Reshaping a Minibinder Against a Treponema parvum DUF3261 Protein

A glutamate projects from the strands of this binding site, a charged side chain among isoleucines and valines. It belongs to the target, a DUF3261 domain-containing protein from Treponema parvum. A 92-residue minibinder meets this mixed surface with two helices, a strand and several loops. Every structure and outcome described here is computed, and none comes from a binding experiment.

Target sequence: MIFLLVSCATTQKNINADRSIKVNVSYFKNVPLLPTENLFRPVHDVYELNVNLKEKRHSYIISLKADKTLVHIMFLNKEKGAMPEIRYDDKGIKLSDIDFPAGITSQEIIAQFQWCFYKVGDVAKVFSENGLRLAIETEHTSNKEIRRIYDKEKCIIEISNSPSLIRFIDHKKRHSYVLIPIR

Starting binder: DDLTPEERESRKFTRAQVKGIAAMMTKLYSDYFKTDLTLKEEESKDDDGNTTLTYTAYDEDGNVYFTLTAVGKDGIYSVTSKDAVEFDDDDN

Predicted structure:
């Protein structure tokens, strides 16, 4: 195990939109980021965030602001007090110079936001165009929507979204998080 | 109750962290409603030694935009309740 956790967080750089920004999901299957214009409903929330990245746990508070022109995520690291920021728009991804969560790329953070918050039809289309499949289920008793991404017959990603909690699980990369609304 | 024990433990905050949450909320509301907000901290204790921290954000006219409550003992707090003005989040 490499003990350079903080240094890994500082290697990420801005990504210009003059190229398609893609995220690896399974093996060699990549999906592009969707444009901000595809956001169906604005988001303006503060969340408690607990993240498990390959058995390492991190806690943050995040401010999430998103509309059809901009996604802005600001993190408060409970342990360090640093406040890194990610901005995504038609010009690409811009990062603050401060420490970022280790073990996840900026494009992965933006993609996971989209997979959780964008309209299911748009998310399903981007997966189907890239050799993957999104299935949706609703649980009546909890008012919970579940999105499952499949690579062939194997569920690799689960997203559950309820009024009180959002959970994301990537079984293949052993990455998970829970978002709890404060507002 | 969907949380693991580790996830539940991550929901405990120091007083400084609670104030940081209130500050992030204040900025979110100030940006959305395009108004300057003042954040007021209040502290009370009950008969069992639990401390309640209450953060209220208001504008210059006294309109309250949110109230954030944190309850704790021995300097460790949980965020328990809030009242907040709703955002108009219709698709526009």
């Amino acid at each position: 195990m490499i003990f350079l956790l903080v240094s890994c967080a500082t290697t990420q750089k801005n990504i210009n939109a003059d190229r398609s920004i893609k995220v690896n999901v399974s093996y060699f299957k990549n999906v592009p980021l969707l444009p901000t214009e595809n956001l169906f409903r604005p988001v303006h929330d503060v969340y408690e965030l607990n993240v498990n990245l390959k058995e390492k746990r991190h806690s943050y508070i995040i401010s999430l602001k998103a509309d059809k022109t901009l996604v802005h995520i600001m993190f408060l690291n409970k342990e360090k007090g640093a406040m890194p920021e990610i901005r995504y728009d038609d010009k690409g991804i811009k990062l603050s110079d401060i420490d970022f969560p280790a073990g996840i790329t900026s494009q992965e953070i933006i993609a996971q936001f989209q997979w959780c918050f964008y309209k299911v039809g748009d998310v399903a289309k981007v997966f189907s165009e890239n050799g993957l499949r999104l299935a949706i289920e609703t649980e009546h008793t909890s008012n919970k929507e579940i999105r499952r991404i499949y690579d062939k017959e194997k569920c690799i990603i689960e997203i559950s979204n309820s009024p009180s909690l959002i959970r994301f699980i990537d079984h293949k990369k052993r990455h998970s998080y829970v978002l709890i609304p404060i507002r | 109750d969907d949380l693991t024990p580790e996830e539940r433990e991550s929901r405990k905050f120091t007083r400084a962290q609670v104030k940081g949450i209130a500050a992030m909320m204040t900025k979110l509301y100030s940006d959305y409603f395009k108004t300057d907000l003042t954040l007021k901290e209040e502290e009370s204790k009950d008969d069992d030694g639990n401390t309640t921290l209450t953060y209220t954000a208001y504008d210059e006219d006294g309109n309250v935009y949110f109230t954030l409550t944190a309850v704790g003992k021995d300097g460790i707090y949980s965020v328990t309740s809030k009242d907040a003005v709703e955002f108009d989040d219709d698709d526009n």

At the outset, the binder's first helix makes largely polar contacts with target Glu48, Asn50 and Arg167. Its second helix lays hydrophobic side chains across target Val46, Ile61 and Ile182, while its fourth strand meets the end of the target chain at Arg183. Each step swaps one or two binder residues and is compared with the parent sequence, the best design up to that point.

1. Glutamate 7 goes to leucine and phenylalanine 87 to asparagine. In the first helix, Glu7 forms a salt bridge with target Arg167 and touches target Val178, while Phe87 rests on target His44 from a loop. The pair is predicted to impair binding greatly and is dropped. Leu7 contacts target Asn50 and Val178 but cannot pair with a charge, and Asn87 finds no lasting partner. Either loss could account for the result.

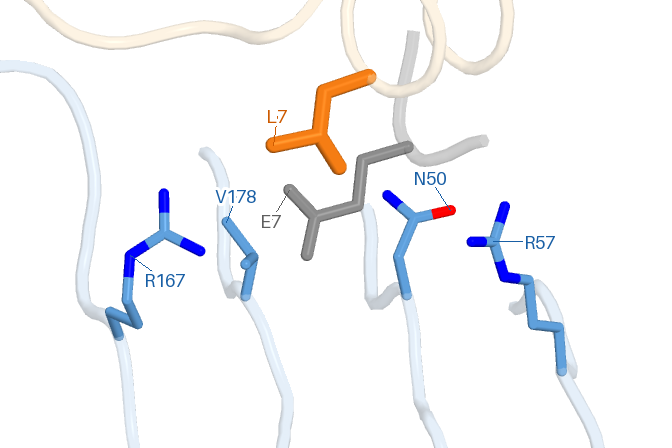
Glutamate 7 to leucine beside target Asn50, Arg167 and Val178, with the old side chain gray, the new one orange and target residues blue. Each close-up shows one of several predicted models, with close polar atoms joined by dashes; some don't hold up in repeat predictions, and the text doesn't count them.

2. Glutamate 7 goes to lysine and serine 10 to alanine. Glu7 pairs with target Arg167, and Ser10, a helical turn away, hydrogen-bonds to target Asn50 and the backbone of target Lys78. The calculation disfavors the variant, so the parent sequence stays. Lys7 only grazes target Ile180, and Ala10 hardly reaches target Glu48. A positive charge probably suits the arginine's neighborhood poorly, although removing the serine hydroxyl may also contribute.

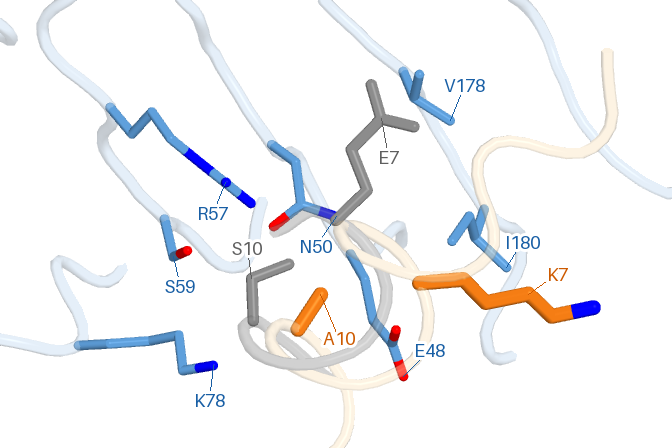
Serine 10 to alanine and glutamate 7 to lysine, near target Glu48, Asn50, Lys78 and Ile180.

3. Serine 10 goes to leucine and aspartate 89 to threonine. Ser10 bonds to target Asn50 and Lys78, whereas loop residue Asp89 merely brushes target Pro42 and His44. By the model, this design is much less likely to bind, and it is discarded. Leu10 lies against target Asn50 and Ile180, Thr89 meets target Pro42, and several contacts with target Lys78 disappear. A greasy side chain may disrupt the polar network around position 10, but its effect is not isolated.

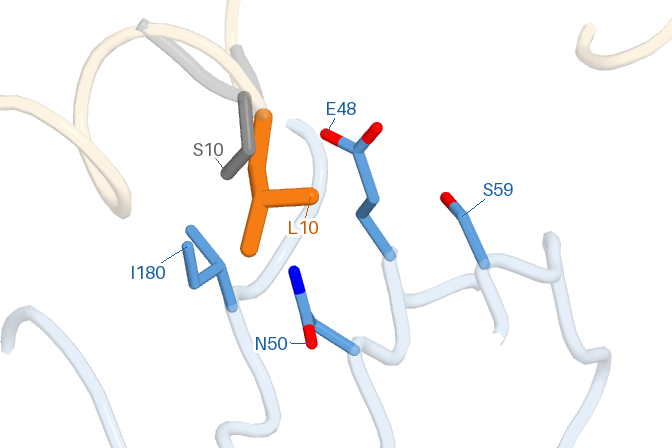
Serine 10 to leucine near target Glu48, Asn50 and Ile180, with the old binder laid onto the new pose.

4. The swap is lysine 82 to glutamate, in the fourth strand. Lys82 lies along target Ile182 and Arg183 and hydrogen-bonds to the isoleucine's backbone. The change is predicted to impair binding, and lysine stays. Glu82 still touches target Arg183 but forms no salt bridge, and the contacts with Ile182 are gone. Their loss is a likely cause, and a nearby opposite charge does not guarantee compensation.

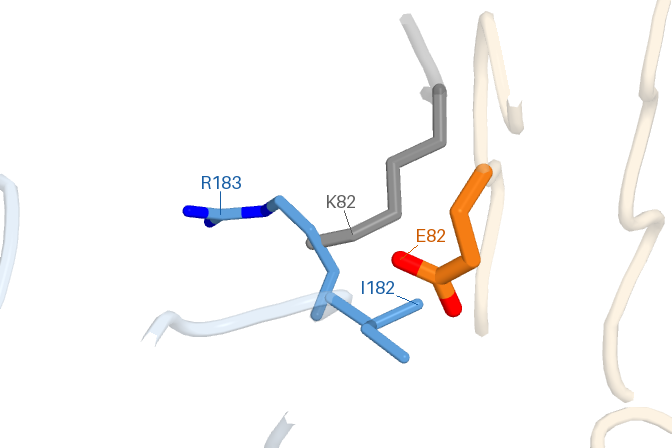
Lysine 82 to glutamate beside target Ile182 and Arg183.

5. Phenylalanine 13 goes to tyrosine and serine 81 to valine. From the loop between the helices, Phe13 contacts target Glu48, Ile61 and Lys78, while Ser81 in the fourth strand has no stable target partner. The pair is favored by the calculation and enters the parent sequence. Tyr13 hydrogen-bonds to target Glu48 and rests on target Ile61 and Ile182, and Val81 meets target Arg183. Binder Ser10 also bonds to that glutamate, as binder Arg11 lets go of it. Tyrosine plausibly suits this spot by offering a hydroxyl to the acid and a ring to the isoleucines, though valine may share the credit.

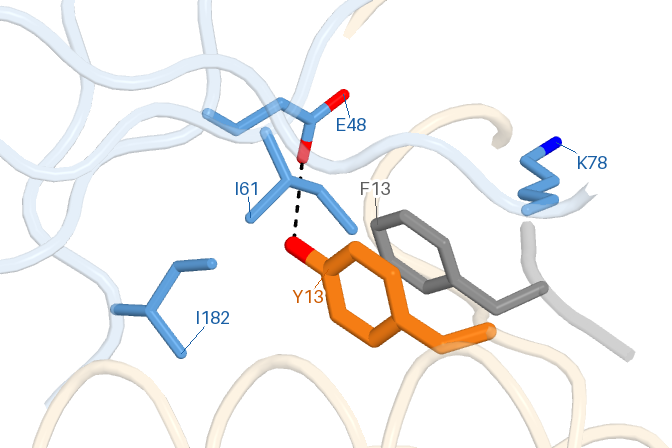
Phenylalanine 13 to tyrosine among target Glu48, Ile61, Lys78 and Ile182.

6. The swap is methionine 25 to arginine, in the second helix, where Met25 leans on target Val46. It is predicted to improve binding and is carried forward. Arg25 keeps the valine contact and adds a salt bridge to target Asp45. Reaching the aspartate seems to be the advantage, enough to outweigh the nearby positive charge of target Arg183.

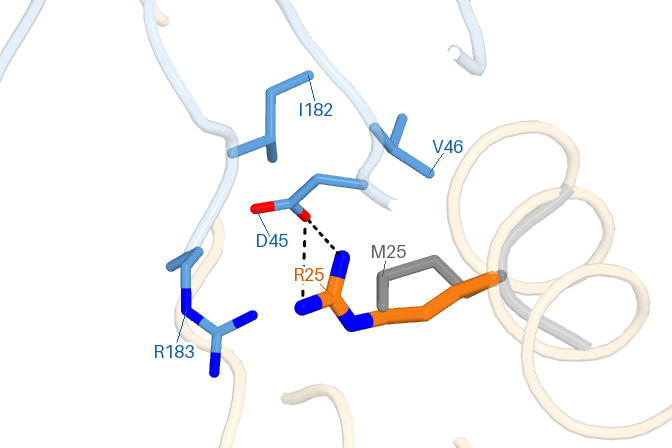
Methionine 25 to arginine, with target Asp45, Val46, Ile182 and Arg183.

7. Leucine 28 goes to isoleucine. Farther along the second helix, Leu28 touches target His44, Asp45 and Lys65. Predicted binding is essentially unchanged, and the parent sequence keeps leucine. Ile28 reaches the same residues, which suggests that this patch tolerates a change in hydrocarbon branching.

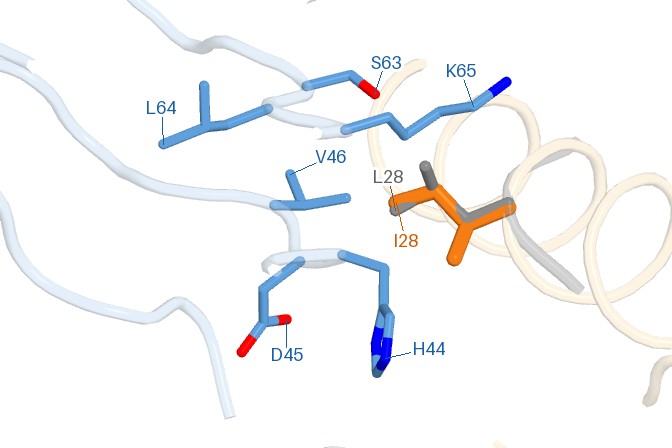
Leucine 28 to isoleucine against target His44, Asp45 and Lys65.

8. Arginine 11 goes to glutamate and arginine 25 to leucine. Arg11, in the first helix, contacts target Ile180 and bonds to the backbone of target Pro181, while Arg25 engages target Asp45 and Val46. The model finds this variant less likely to bind, and neither swap is kept. Glu11 retains the isoleucine contact without the hydrogen bond. Leu25 touches target Val46 and Arg183 but misses Asp45. Either lost interaction could explain the decline.

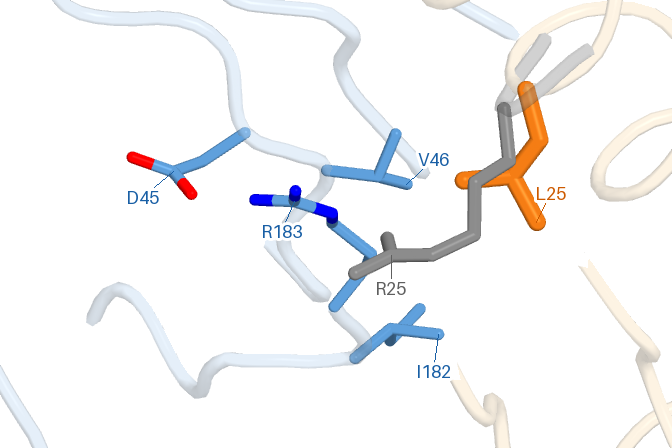
Arginine 25 to leucine near target Asp45, Val46 and Arg183.

9. Aspartate 2 goes to glutamine and serine 10 to glutamate. In the current parent sequence, Asp2 in the opening loop pairs with target Lys144 and bonds to the backbone of target Arg167, and Ser10 bonds to target Glu48. The calculation has no clear preference, so the parent stands. Gln2 only skims the target and Glu10 makes no persistent contact, but binder Arg11 regains its salt bridge to target Glu48. That recovery may offset the losses.

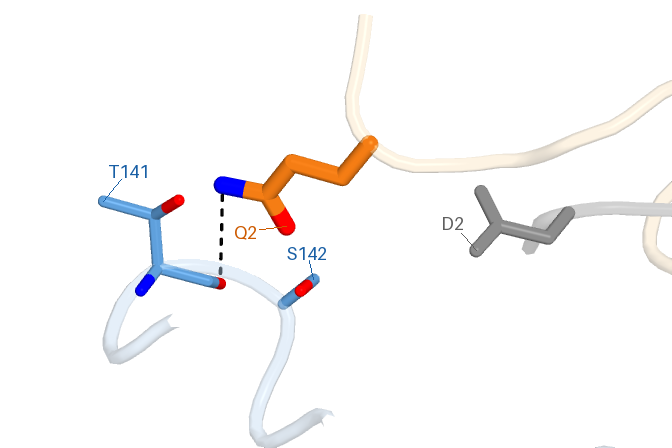
Aspartate 2 to glutamine near target Thr141 and Ser142, with the old binder laid onto the new pose.

10. Arginine 25 goes to tryptophan and phenylalanine 87 to leucine. Arg25 bridges to target Asp45 and touches target Val46, and Phe87 contacts target His44. By the model, binding is about as likely as before, and the swaps are not adopted. Trp25 covers target Asp45 and Val46 and bonds to the backbone of target Ile182, while Leu87 preserves the histidine contact. Broad packing and a hydrogen bond can apparently stand in for the salt bridge.

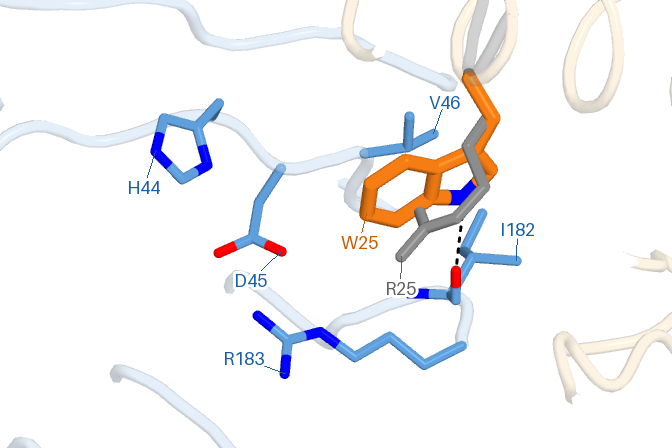
Arginine 25 to tryptophan beside target Asp45, Val46 and Ile182.

11. Arginine 11 goes to leucine and lysine 27 to aspartate. Arg11 contacts target Ile180 and the backbone of target Pro181, while Lys27, in the second helix, scarcely reaches target Met74. Together they are predicted to improve binding, and both join the parent sequence. Leu11 settles against target Glu48 and Ile180, and Asp27 has no regular target contact. Elsewhere, binder Arg25 gains a bond to the backbone of target Ile182, and binder Asp31 meets target Lys65. Leucine may fit beside the isoleucine better, or reduced positive charge may suit a site bordered by lysines and arginines. The paired swaps leave both readings open.

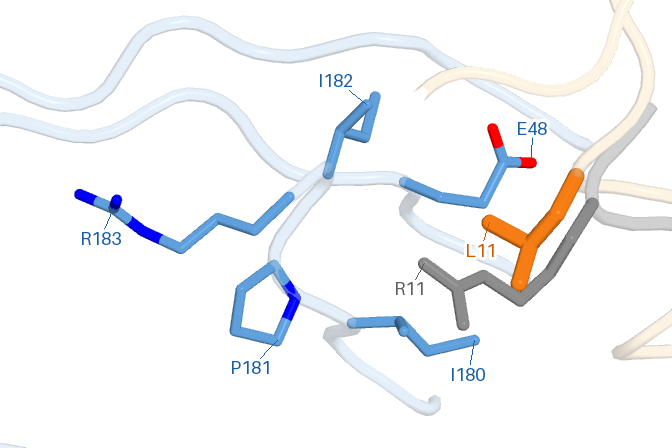
Arginine 11 to leucine, with target Glu48, Ile180 and Pro181.

12. Isoleucine 21 goes to serine and methionine 24 to glutamine, both in the second helix. Ile21 sits on target Ile61 and Ile182, and Met24 nestles among target Val46, Ile62, Ser63 and Met83. The variant is strongly disfavored by the calculation and is set aside. The model cannot place it reliably on the target, so its new contacts are unknown. Polar side chains probably deprive the interface of its hydrophobic center, with each swap's share unresolved.

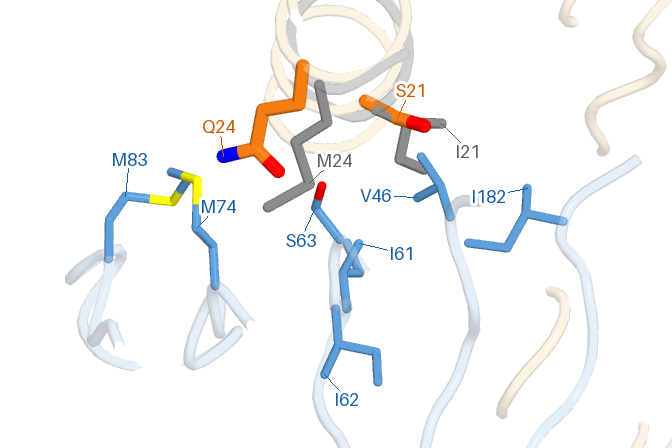
Methionine 24 to glutamine and isoleucine 21 to serine near target Val46, Ile61, Met83 and Ile182, with the variant laid onto the earlier design's pose.

13. The swap is glutamate 6 to serine, in the first helix, where Glu6 makes only glancing contact with target Asn50 and Arg57. The prediction hardly moves, and glutamate remains. Ser6 does hydrogen-bond to target Arg57, but a bond at the rim may gain little over the bonds to water that it replaces.

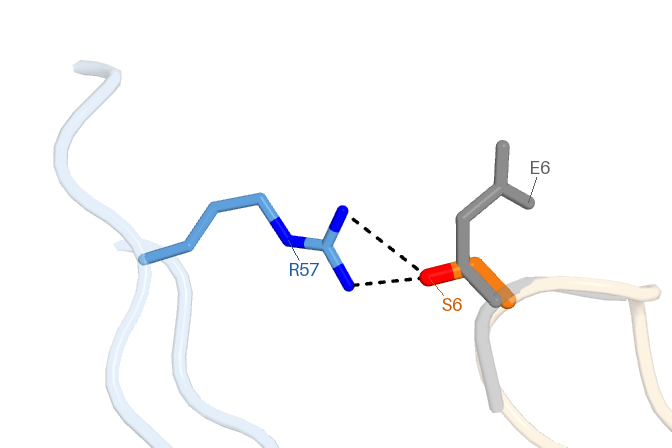
Glutamate 6 to serine beside target Arg57.

14. Leucine 3 goes to tyrosine and leucine 28 to arginine. Leu3, in the opening loop, rests on target Leu165 and Ile180, and Leu28 on target His44, Asp45 and Lys65. Binding is predicted to be severely impaired, so both leucines stay. Tyr3 keeps the old contacts and adds target Ser164. Arg28 leaves target His44 and Asp45 to bond with target Ser63 and His72, and the salt bridges from binder Arg25 to target Asp45 and from binder Asp83 to target Arg183 are lost. The redirected arginine looks the likelier cause, although tyrosine cannot be excluded.

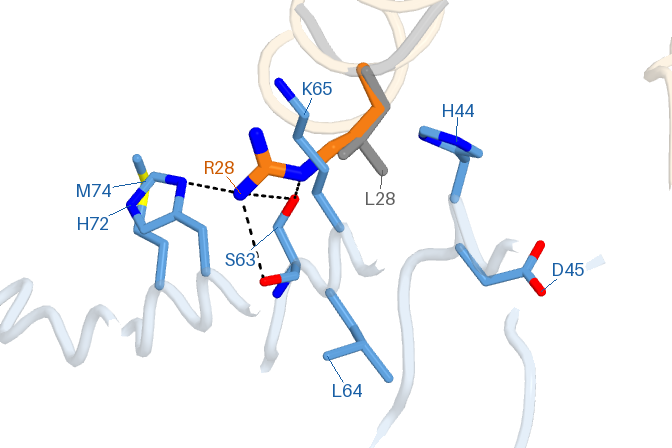
Leucine 28 to arginine among target His44, Asp45, Ser63, Lys65 and His72.

15. Aspartate 2 goes to arginine and tyrosine 13 to glutamine. Asp2 bonds to the backbone of target Arg167, while Tyr13 bonds to target Glu48 and contacts target Ile61, Lys78 and Ile182. The resulting design is far less likely to bind, by the model, and is not kept. No dependable bound arrangement emerges. Glutamine can hydrogen-bond but lacks the ring's broad surface, which may be the problem, as may an added positive charge near target Arg167.

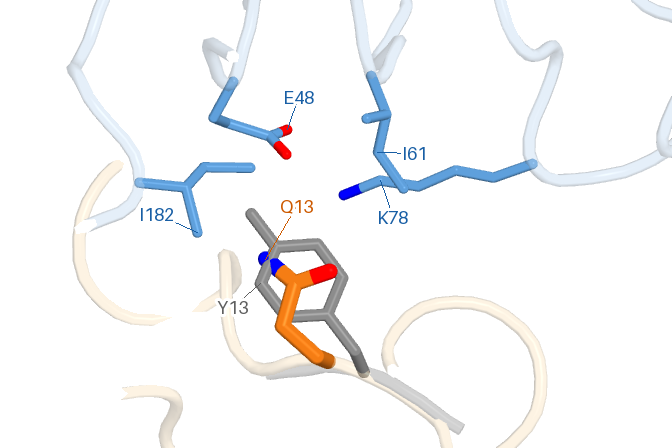
Tyrosine 13 to glutamine near target Glu48, Ile61, Lys78 and Ile182, with the variant laid onto the earlier design's pose.

16. Tyrosine 13 goes to asparagine and methionine 24 to tyrosine. Tyr13 spans target Glu48 and the neighboring isoleucines, and Met24 lies among target Val46, Ile62, Ser63 and Met83. The calculation heavily disfavors the pair, leaving the parent sequence in place. The binder shifts on the target, with Asn13 holding no steady contact and Tyr24 lying on target Ser59 and Ile61. Asparagine is probably too small to replace the ring, and a rigid tyrosine may not fit where flexible methionine does.

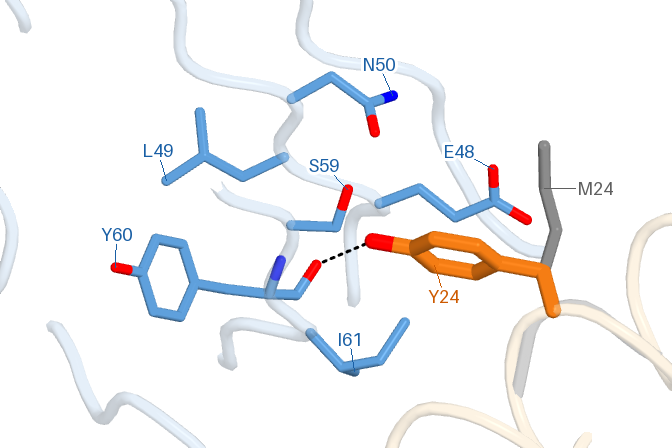
Methionine 24 to tyrosine near target Glu48, Ser59 and Ile61, with the old binder laid onto the new pose.

The best design carries the swaps of steps 5, 6 and 11, giving it Leu11, Tyr13, Arg25, Asp27 and Val81. By the model it is far more likely to bind than the starting design, and its interface is predicted with confidence.

Final binder: DDLTPEERESLKYTRAQVKGIAAMRTDLYSDYFKTDLTLKEEESKDDDGNTTLTYTAYDEDGNVYFTLTAVGKDGIYSVTVKDAVEFDDDDN

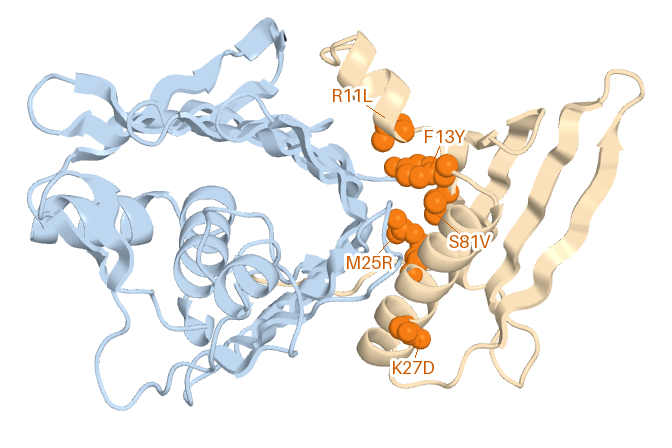
The whole final complex, with the target pale blue, the binder pale orange and the side chains that differ from the start as orange spheres.

Against this target, the predictions favor a hydrophobic center: binder Ile21 and Met24 over target Ile61, Ile182 and Val46, with leucine or isoleucine at binder position 28 against target His44. Beside that center they favor an aromatic ring at binder position 13, where tyrosine also bonds to target Glu48. Binder position 25 does best with a side chain that reaches target Asp45, as arginine and tryptophan do. Binder Leu11, Asp27 and Val81 belong to favored pairs, but their separate contributions are unknown.

Around the edge, the favored design matches charges, pairing binder Glu7, Asp31 and Asp83 with target Arg167, Lys65 and Arg183, respectively. The predictions argue against glutamate at binder position 82. On the less direct evidence of paired swaps, they also discourage losing the acid at 7, placing a nonpolar side chain at 10, removing the ring at 13, making 21 and 24 polar, and introducing tyrosine at 24 or arginine at 28.